Q: What catches the eye on LexA, the bacterial repressor that is our target, is a tyrosine on an exposed strand, which an 81-residue minibinder covers with two greasy side chains. These are the two chains, numbered from the first residue of each.
Target, LexA: MIKNLTSKQQKVLIYYENYIKSNGYAPTYQKAGDDLDISPSVVFSHIKNLEKKGYLVSSGKDKSVQLLSDSQSIPLIGEIACGVPISVYENFIDYIDIPKTMLKGGGNFYCLKAIGKSMINVGIDNGDFLIIRKQNDVNDGDIGVVVIGDYADDESATLKKIYHSSKSLILKPENDDFPTTIVTNGQIRGKLVGVIRNY
Starting binder: MKKKLPKLEPSLETKSGKTQGIEVTFASKSIKDEFVEEARKIDKTGSPNKVLNRYFDLLIKLMKSIEITKYIDENGNVVLQ

Structure prediction before any mutation:
């Protein structure tokens, strides 16, 4: 979770983030206190501490809280490997907070978990979180998500360096032990823009 | 329209005994000669996948001047024709 915050301070920060995202404005201290089951004076004290720690600014007046968020939550929608299906989205939804500096250029983003080593030569390893900008095409040499298969239920997704050749895609792994392939039925679903590794 | 140019058919036998290969056309004789000369330098040692990847690396380097017209994958399937 967020470092250098108490669990109570973290609850208050998350509450304000969700409320402002949903409503477009900050709650009153009374509303926040009611929703968090604490007094408005305790809410105010948490807000002053969060401001001191650099998570928000406030004039001290009701509804004056403005978040200093340098991250964005994006959905983790599954796993990706060479030829392995993407996990069912409706059965698992999680969110990962990503530094906004990794999300340059705007647009919609999603996250996938890497399976296997086909991209090891560019530093992507098993278990890495892959930040993908949703888009239907990429430039030659970009790393992207390609869905391969017929329109029926037999689709698979892979992460590869992508090159366009006439009416086909050249899908290049970044691992000498894996084959480069050509597909004519591939659909690009996004561009890799970042990698996050937990140890 | 690009004029029709000589074809080259690099192919490799896989571990399963099936033929994996690529058919291409070139934008000019000089591009074909460059590809042939560089292809002769390709290290032919290692697995069929490694050797074919080296051919793909050369094709990608020259791909503005080369069109892939046929591809047979490692299972023997005609993927592009």
């Amino acid at each position: 979770m967020i470092k250098n915050l108490t669990s109570k301070q973290q609850k208050v920060l998350i509450y304000y983030e969700n409320y402002i995202k949903s409503n477009g404005y900050a709650p009153t201290y009374q509303k926040a206190g009611d929703d968090l089951d604490i007094s408005p004076s305790v809410v105010f004290s948490h807000i002053k501490n969060l401001e001191k720690k650099g998570y928000l600014v406030s004039s001290g007046k009701d509804k004056s809280v403005q978040l200093l968020s340098d991250s964005q939550s994006i959905p983790l929608i599954g796993e990706i490997a060479c030829g392995v299906p993407i996990s069912v989205y409706e059965n698992f939804i999680d969110y990962i907070d990503i530094p906004k500096t990794m999300l340059k250029g705007g647009g919609n983003f999603y996250c996938l978990k890497a399976i296997g080593k086909s991209m090891i030569n560019v530093g992507i390893d098993n278990g890495d979180f892959l930040i993908i900008r949703k888009q239907n095409d990429v430039n030659d040499g970009d790393i992207g998500v390609v869905v391969i298969g017929d329109y029926a239920d037999d689709e698979s997704a892979t992460l590869k360096k992508i090159y366009h050749s006439s009416k086909s895609l050249i899908l290049k792994p970044e691992n000498d032990d894996f084959p480069t392939t050509i597909v004519t039925n591939g659909q690009i679903r996004g561009k890799l823009v970042g990698v996050i590794r937990n140890y | 329209m690009k004029k029709k140019l000589p074809k080259l058919e690099p192919s490799l036998e896989t571990k399963s005994g099936k033929t994996q290969g690529i058919e291409v056309t070139f934008a000019s004789k000089s591009i074909k000669d460059e590809f042939v000369e560089e292809a002769r330098k390709i290290d032919k040692t290692g697995s069929p996948n490694k050797v074919l990847n080296r051919y793909f690396d050369l094709l990608i380097k020259l791909m503005k001047s080369i069109e892939i017209t046929k591809y047979i994958d490692e299972n023997g399937n005609v993927v592009l024709q």
Which residues make that contact, and what surrounds it?

A: The tyrosine is the target's Tyr163, and the binder's Ile60 and Met63 pack against it. Nearby, the binder's Ile68, Tyr71 and Phe56 cover the target's Ile170 and Ile182. At the other edge is a polar loop, where the binder's Asn49 and Asn53 meet the target's Pro179 and the binder's Lys50 pairs with Asp177. The binder's Asp57 forms a salt bridge with the target's Lys172. All of this is computed, structures and outcomes alike: a model's estimate of how good the interface looks, with nothing measured.

Q: Start on helix 1 of the binder, where Glu34 has no steady contact with the target. Classify the Glu34Lys mutant as affinity-enhancing, affinity-reducing or neutral.

A: Neutral, by prediction, so the starting design remains the parent. Lys34 doesn't reach the target either. The substitution reverses a charge, but probably too far from the interface to matter.

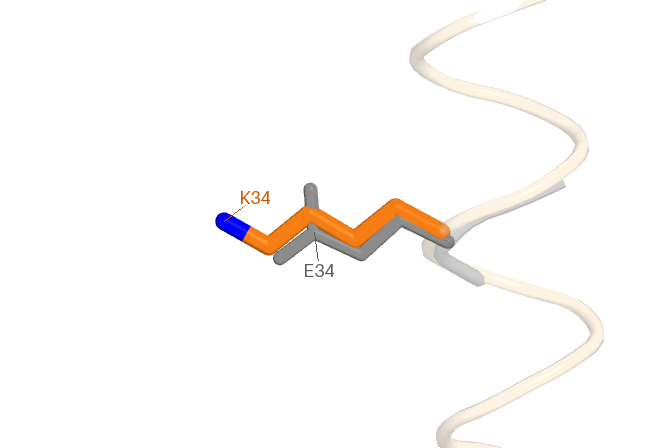
Close-up of Glu34Lys, with the old side chain gray and the new one orange; target residues would be blue, but none is close enough to be drawn. Dashes in these pictures mark polar contacts in a single prediction; the discussion ignores those that don't recur across predictions.

Q: Glu13, on the binder's first strand, also has no steady target contact. How does binding shift, if at all, with Glu13Lys?

A: It isn't predicted to shift, and the parent stays as it is. Lys13 finds no steady partner on the target, so this charge reversal also seems to go unfelt.

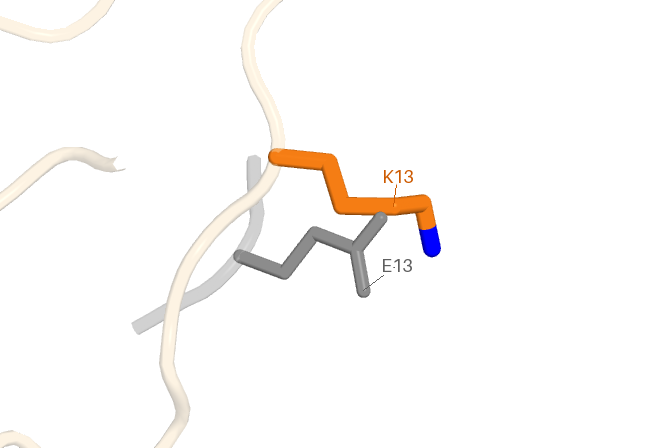
Close-up of Glu13Lys; no target residue is close enough to be drawn.

Q: Glu67 is on strand 3 of the binder and only grazes the target's Ser166. Quick sanity check on Glu67His: gain, loss or wash?

A: A wash, as modelled, and the parent is kept. His67 grazes Ser166 just as lightly. With so little contact before or after, the side chain's identity probably counts for little here.

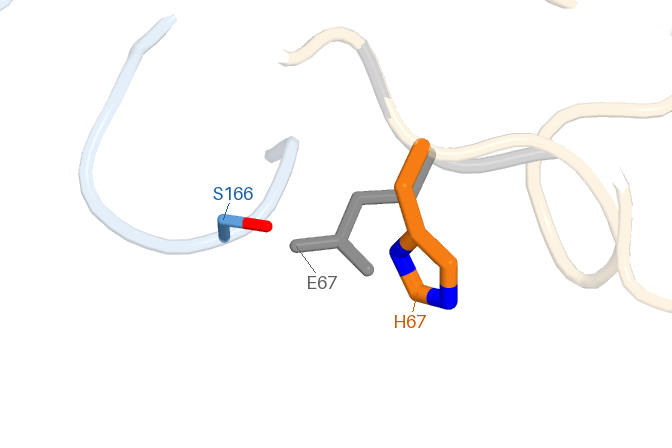
Close-up of Glu67His beside the target's Ser166.

Q: Val79 is in the binder's C-terminal loop, lightly touching the target's Ile182, Val183 and Thr184. Is Val79Trp an upgrade?

A: No, a predicted downgrade, and the parent stands. The model doesn't settle on a trustworthy placement for this mutant, so its contacts can't be read. Tryptophan is far bulkier than valine, and one plausible reason is that the edge of the site has no room for it.

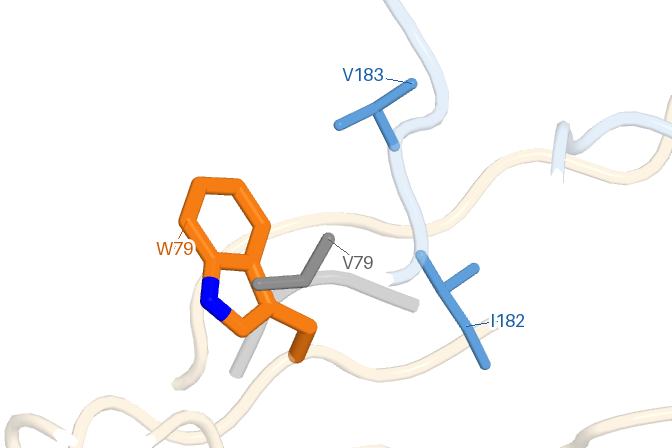
Close-up of Val79Trp, the mutant laid onto the parent's pose, with the target's Ile182 and Val183.

Q: Asn49, on helix 2 of the binder, rests against the target's Pro179. Is binding diminished in the Asn49Tyr mutant?

A: No, it is predicted to be undiminished, though not improved, so the parent doesn't change. Tyr49 has no steady contact with the target, and the touch on Pro179 is gone. That contact therefore looks dispensable, at least in this parent.

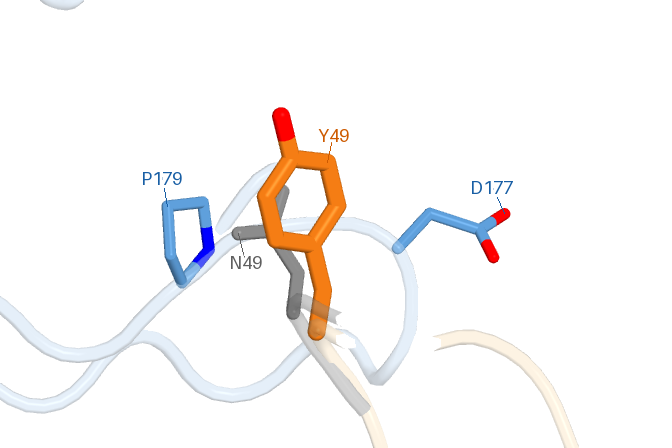
Close-up of Asn49Tyr near the target's Asp177 and Pro179.

Q: Leu52 is on the same helix, with no steady target contact. If Leu52Ile is introduced, what happens to binding?

A: Predicted binding increases, and this mutant becomes the parent. Ile52 has no steady target contact either, so the contacts don't explain the gain. The two side chains are equally greasy and differ only in shape.

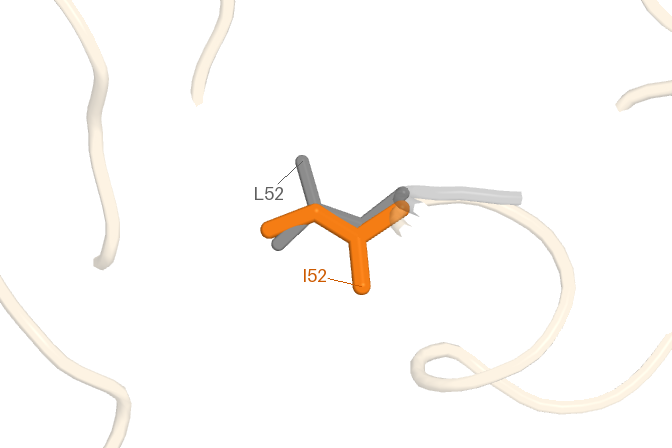
Close-up of Leu52Ile; no target residue is close enough to be drawn.

Q: Now Ile68, on strand 3 of the binder, which packs against the target's Ile170 and Ile182. Classify Ile68Ala: affinity-enhancing, affinity-reducing or neutral?

A: Affinity-reducing, and strongly so in the prediction. The Leu52Ile design remains the parent. The mutant has no reliable pose, so there are no new contacts to describe. Alanine is much smaller than isoleucine and probably leaves the two target isoleucines poorly covered.

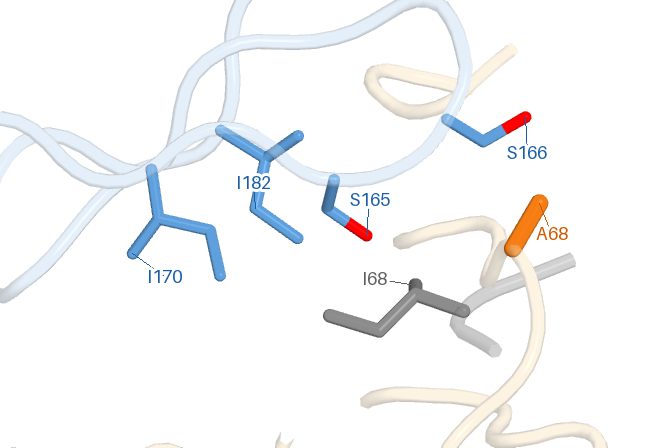
Close-up of Ile68Ala, the mutant laid onto the parent's pose, with the target's Ser165, Ser166, Ile170 and Ile182.

Q: Tyr71 is further along that strand and packs against the target's Ile182. Which way does binding shift with Tyr71Leu?

A: Downward, according to the model, so the parent is retained. Leu71 still packs on Ile182, but the binder's pose moves and its Ile68 loses both Ile170 and Ile182. Leucine is greasy but lacks the tyrosine's larger aromatic ring, which may help hold the strand in place.

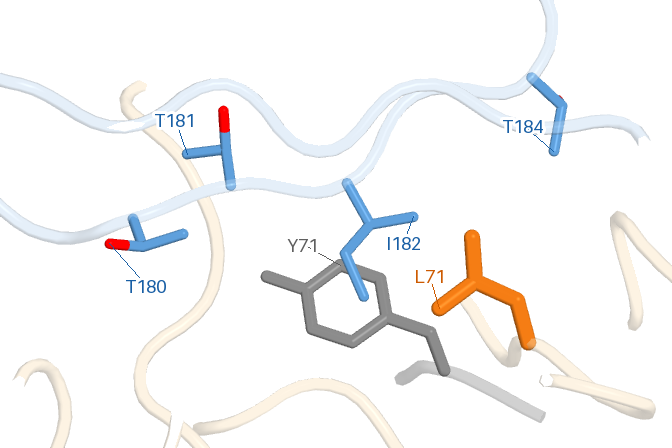
Close-up of Tyr71Leu with the target's Thr180, Thr181, Ile182 and Thr184.

Q: Back to the target's Tyr163. In the parent, the binder's Met63, in the loop after helix 2, packs against it. Met63Leu: gain, loss or wash?

A: A gain, and a large one by prediction. This mutant is the new parent, carrying Leu52Ile and Met63Leu. Leu63 keeps the packing on Tyr163, while the binder's Lys50 loses its salt bridge with the target's Asp177. A greasy side chain plainly suits this spot, but the listed contacts don't account for the size of the improvement.

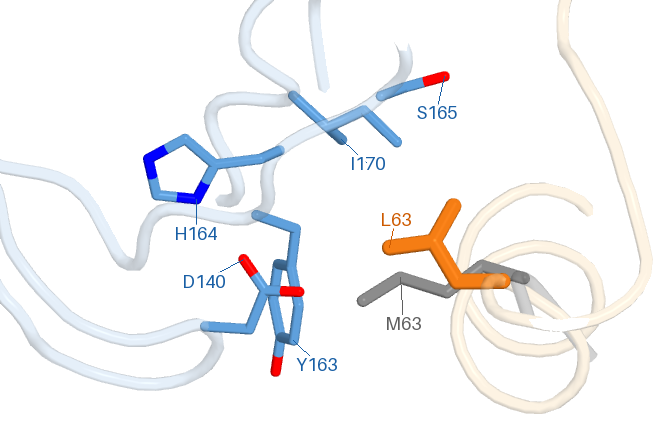
Close-up of Met63Leu with the target's Asp140, Tyr163, His164, Ser165 and Ile170.

Q: Val24 is on strand 2 of the binder, without a steady target contact. Is Val24Leu an upgrade?

A: No, it is a steep downgrade in the prediction, and the parent holds. Leu24 doesn't touch the target steadily either, and the binder's Leu63 even picks up packing on the target's Ile170. The contacts therefore don't explain the drop. Leucine is slightly larger than valine, so crowding within the binder is possible, but that is a guess.

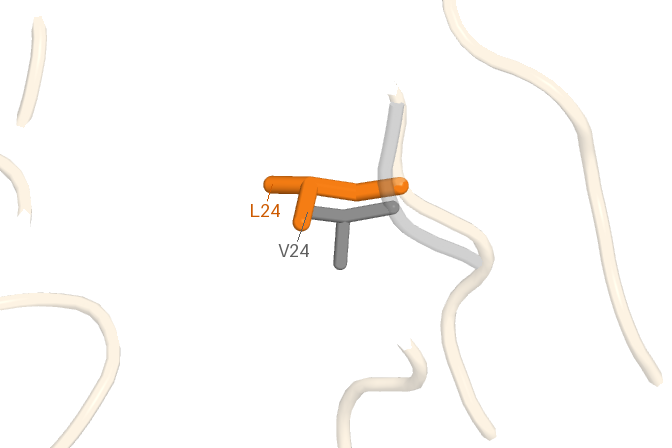
Close-up of Val24Leu; no target residue is close enough to be drawn.

Q: Leu63 now packs on the target's Tyr163. Is binding diminished if it becomes glutamate, as Leu63Glu?

A: Yes, severely diminished in the model's view, so Leu63 stays in the parent. No dependable pose emerges for the mutant. Methionine and leucine both pack on Tyr163 here. Glutamate brings a negative charge to the same place, which probably suits a greasy contact badly.

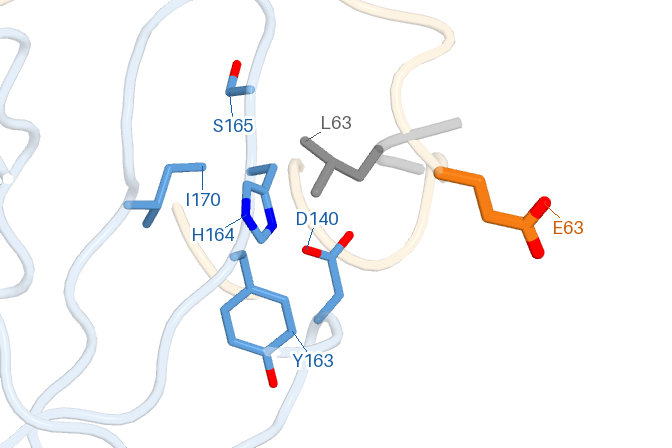
Close-up of Leu63Glu with the target's Asp140, Tyr163, His164, Ser165 and Ile170.

Q: Ile31 is on helix 1 of the binder, with no steady target contact. What happens to binding with Ile31Val?

A: Predicted binding stays put, and so does the parent. Val31 makes no steady contact with the target. The substitution trims a greasy side chain only slightly, which the design seems to tolerate.

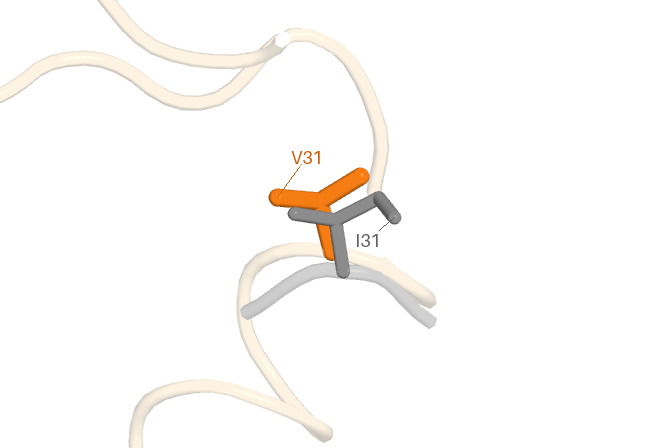
Close-up of Ile31Val; no target residue is close enough to be drawn.

Q: Phe56, on helix 2 of the binder, packs against the target's Thr180 and Ile182. Classify Phe56Lys as affinity-enhancing, affinity-reducing or neutral.

A: Affinity-reducing, by a wide margin in the prediction, and the parent is unchanged. The model finds no convincing pose for the mutant. Lysine replaces a greasy aromatic ring with a charged chain, a likely poor match for a surface that includes Ile182.

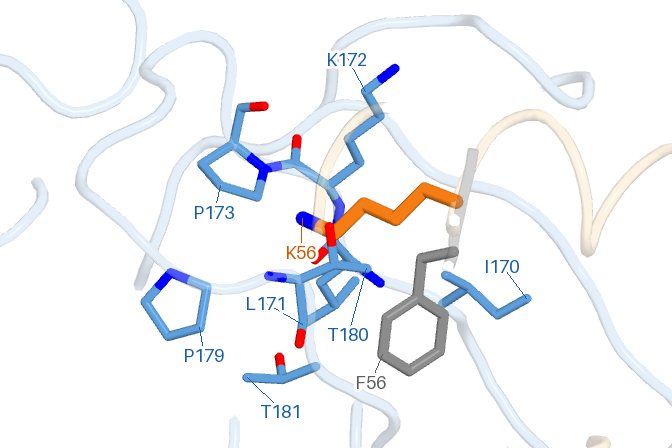
Close-up of Phe56Lys, the mutant laid onto the parent's pose, with the target's Ile170, Leu171, Lys172, Pro173, Pro179, Thr180 and Thr181.

Q: Return to the binder's Ile68, still packed on the target's Ile170 and Ile182, and consider a side chain of equal size. How does Ile68Leu shift binding?

A: Sharply downward, as predicted, so Ile68 remains in the parent. Leu68 keeps Ile182 but loses Ile170, while the neighboring Glu67 gains a hydrogen bond to the target's Ser166. That new bond evidently doesn't compensate. Alanine fared badly here too, so greasiness alone seems insufficient, and the shape of isoleucine may matter.

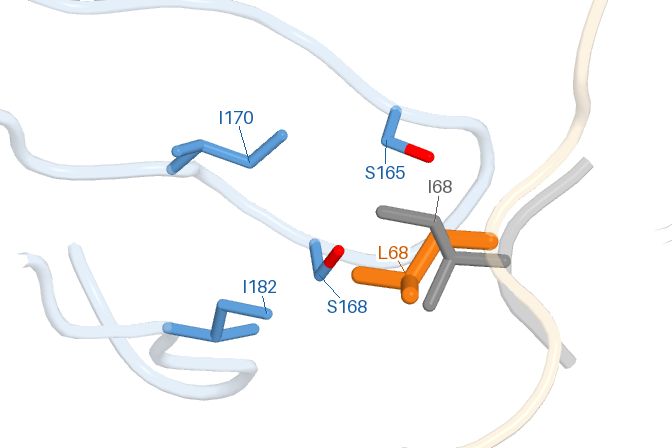
Close-up of Ile68Leu with the target's Ser165, Ser168, Ile170 and Ile182.

Q: Gly21 is on strand 2 of the binder and has no steady target contact. Gly21Lys: gain, loss or wash?

A: A gain, by prediction. The parent now carries Leu52Ile, Met63Leu and Gly21Lys. Lys21 itself makes no steady contact, but others appear around it: the binder's Gln20 side chain hydrogen-bonds to the backbone of the target's Thr180, Asn49 packs on Asp177, and Ile52 packs on Pro179. These may contribute to the gain, though how Lys21 would bring them about isn't clear.

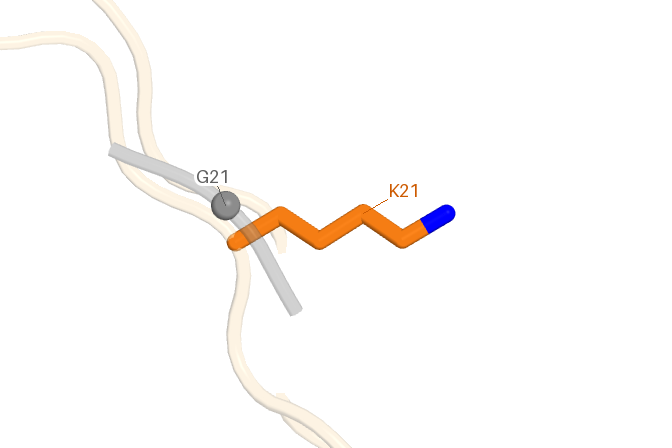
Close-up of Gly21Lys; no target residue is close enough to be drawn.

Q: Ser65 is in the loop just before strand 3 of the binder, without a steady target contact. Is Ser65Asp an upgrade?

A: No, more of a sidegrade in the prediction, and the parent is kept. Asp65 has no steady contact with the target, so the added negative charge probably has little there to act on.

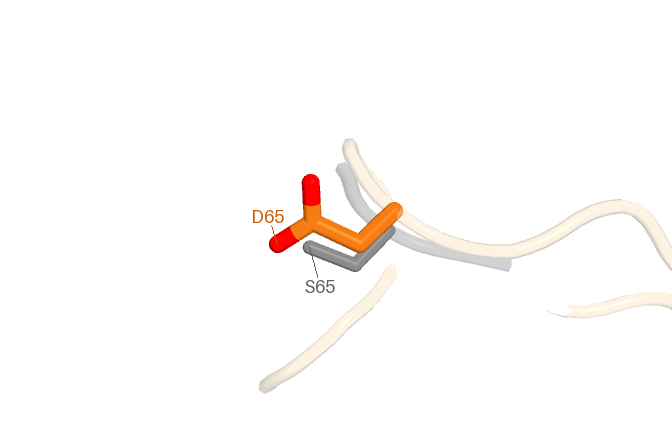
Close-up of Ser65Asp; no target residue is close enough to be drawn.

Q: Which design stands as the best overall, and how does it compare with the start?

A: The parent from the Gly21Lys trial, with Leu52Ile, Met63Leu and Gly21Lys together. It is predicted to bind far better than the start, and its modelled interface is confident. Whether it binds in reality is unknown.
Best binder: MKKKLPKLEPSLETKSGKTQKIEVTFASKSIKDEFVEEARKIDKTGSPNKVINRYFDLLIKLLKSIEITKYIDENGNVVLQ

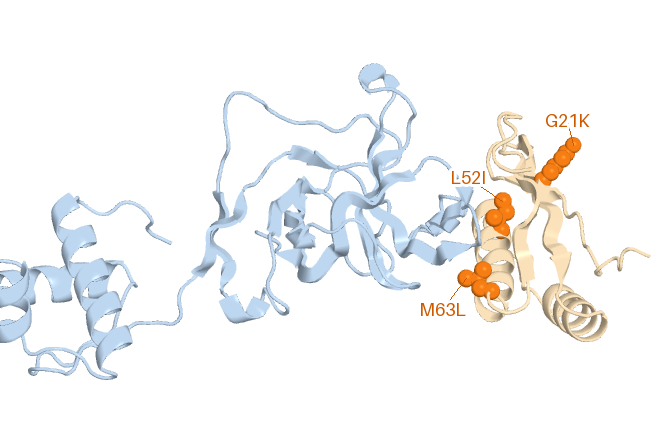
The whole complex, target pale blue and binder pale orange, with the side chains that differ from the start shown as orange spheres.

Q: What, then, does this target want from a binder?

A: The predictions favor a greasy core with polar partners around it. Against the target's Tyr163, position 63 wants an uncharged, greasy side chain: leucine is preferred to methionine, and glutamate is to be avoided. Ile60 packs there too, though no substitution tests it.

Over the target's Ile170 and Ile182, position 68 favors isoleucine. Alanine and leucine both cost a great deal, so the fit there looks exacting. Position 56 favors phenylalanine over lysine, and position 71 favors tyrosine over leucine. At position 79, valine is preferred to the much bulkier tryptophan.

Around that core, the best design pairs charges: the binder's Lys15 with the target's Asp177, Lys50 with Asp176, and Asp57 with Lys172. Asn53 hydrogen-bonds to Thr180 and to the backbone of Phe178. These fit simple rules of charge and polarity, but no substitution tests them.

Residues away from the target still count. Isoleucine at 52 and lysine at 21 are favored for reasons the contacts only partly suggest, and leucine at 24 is best avoided. The substitutions tried at 13, 31, 34, 49, 65 and 67 change little, so those positions look more forgiving, though each was tried with only one replacement.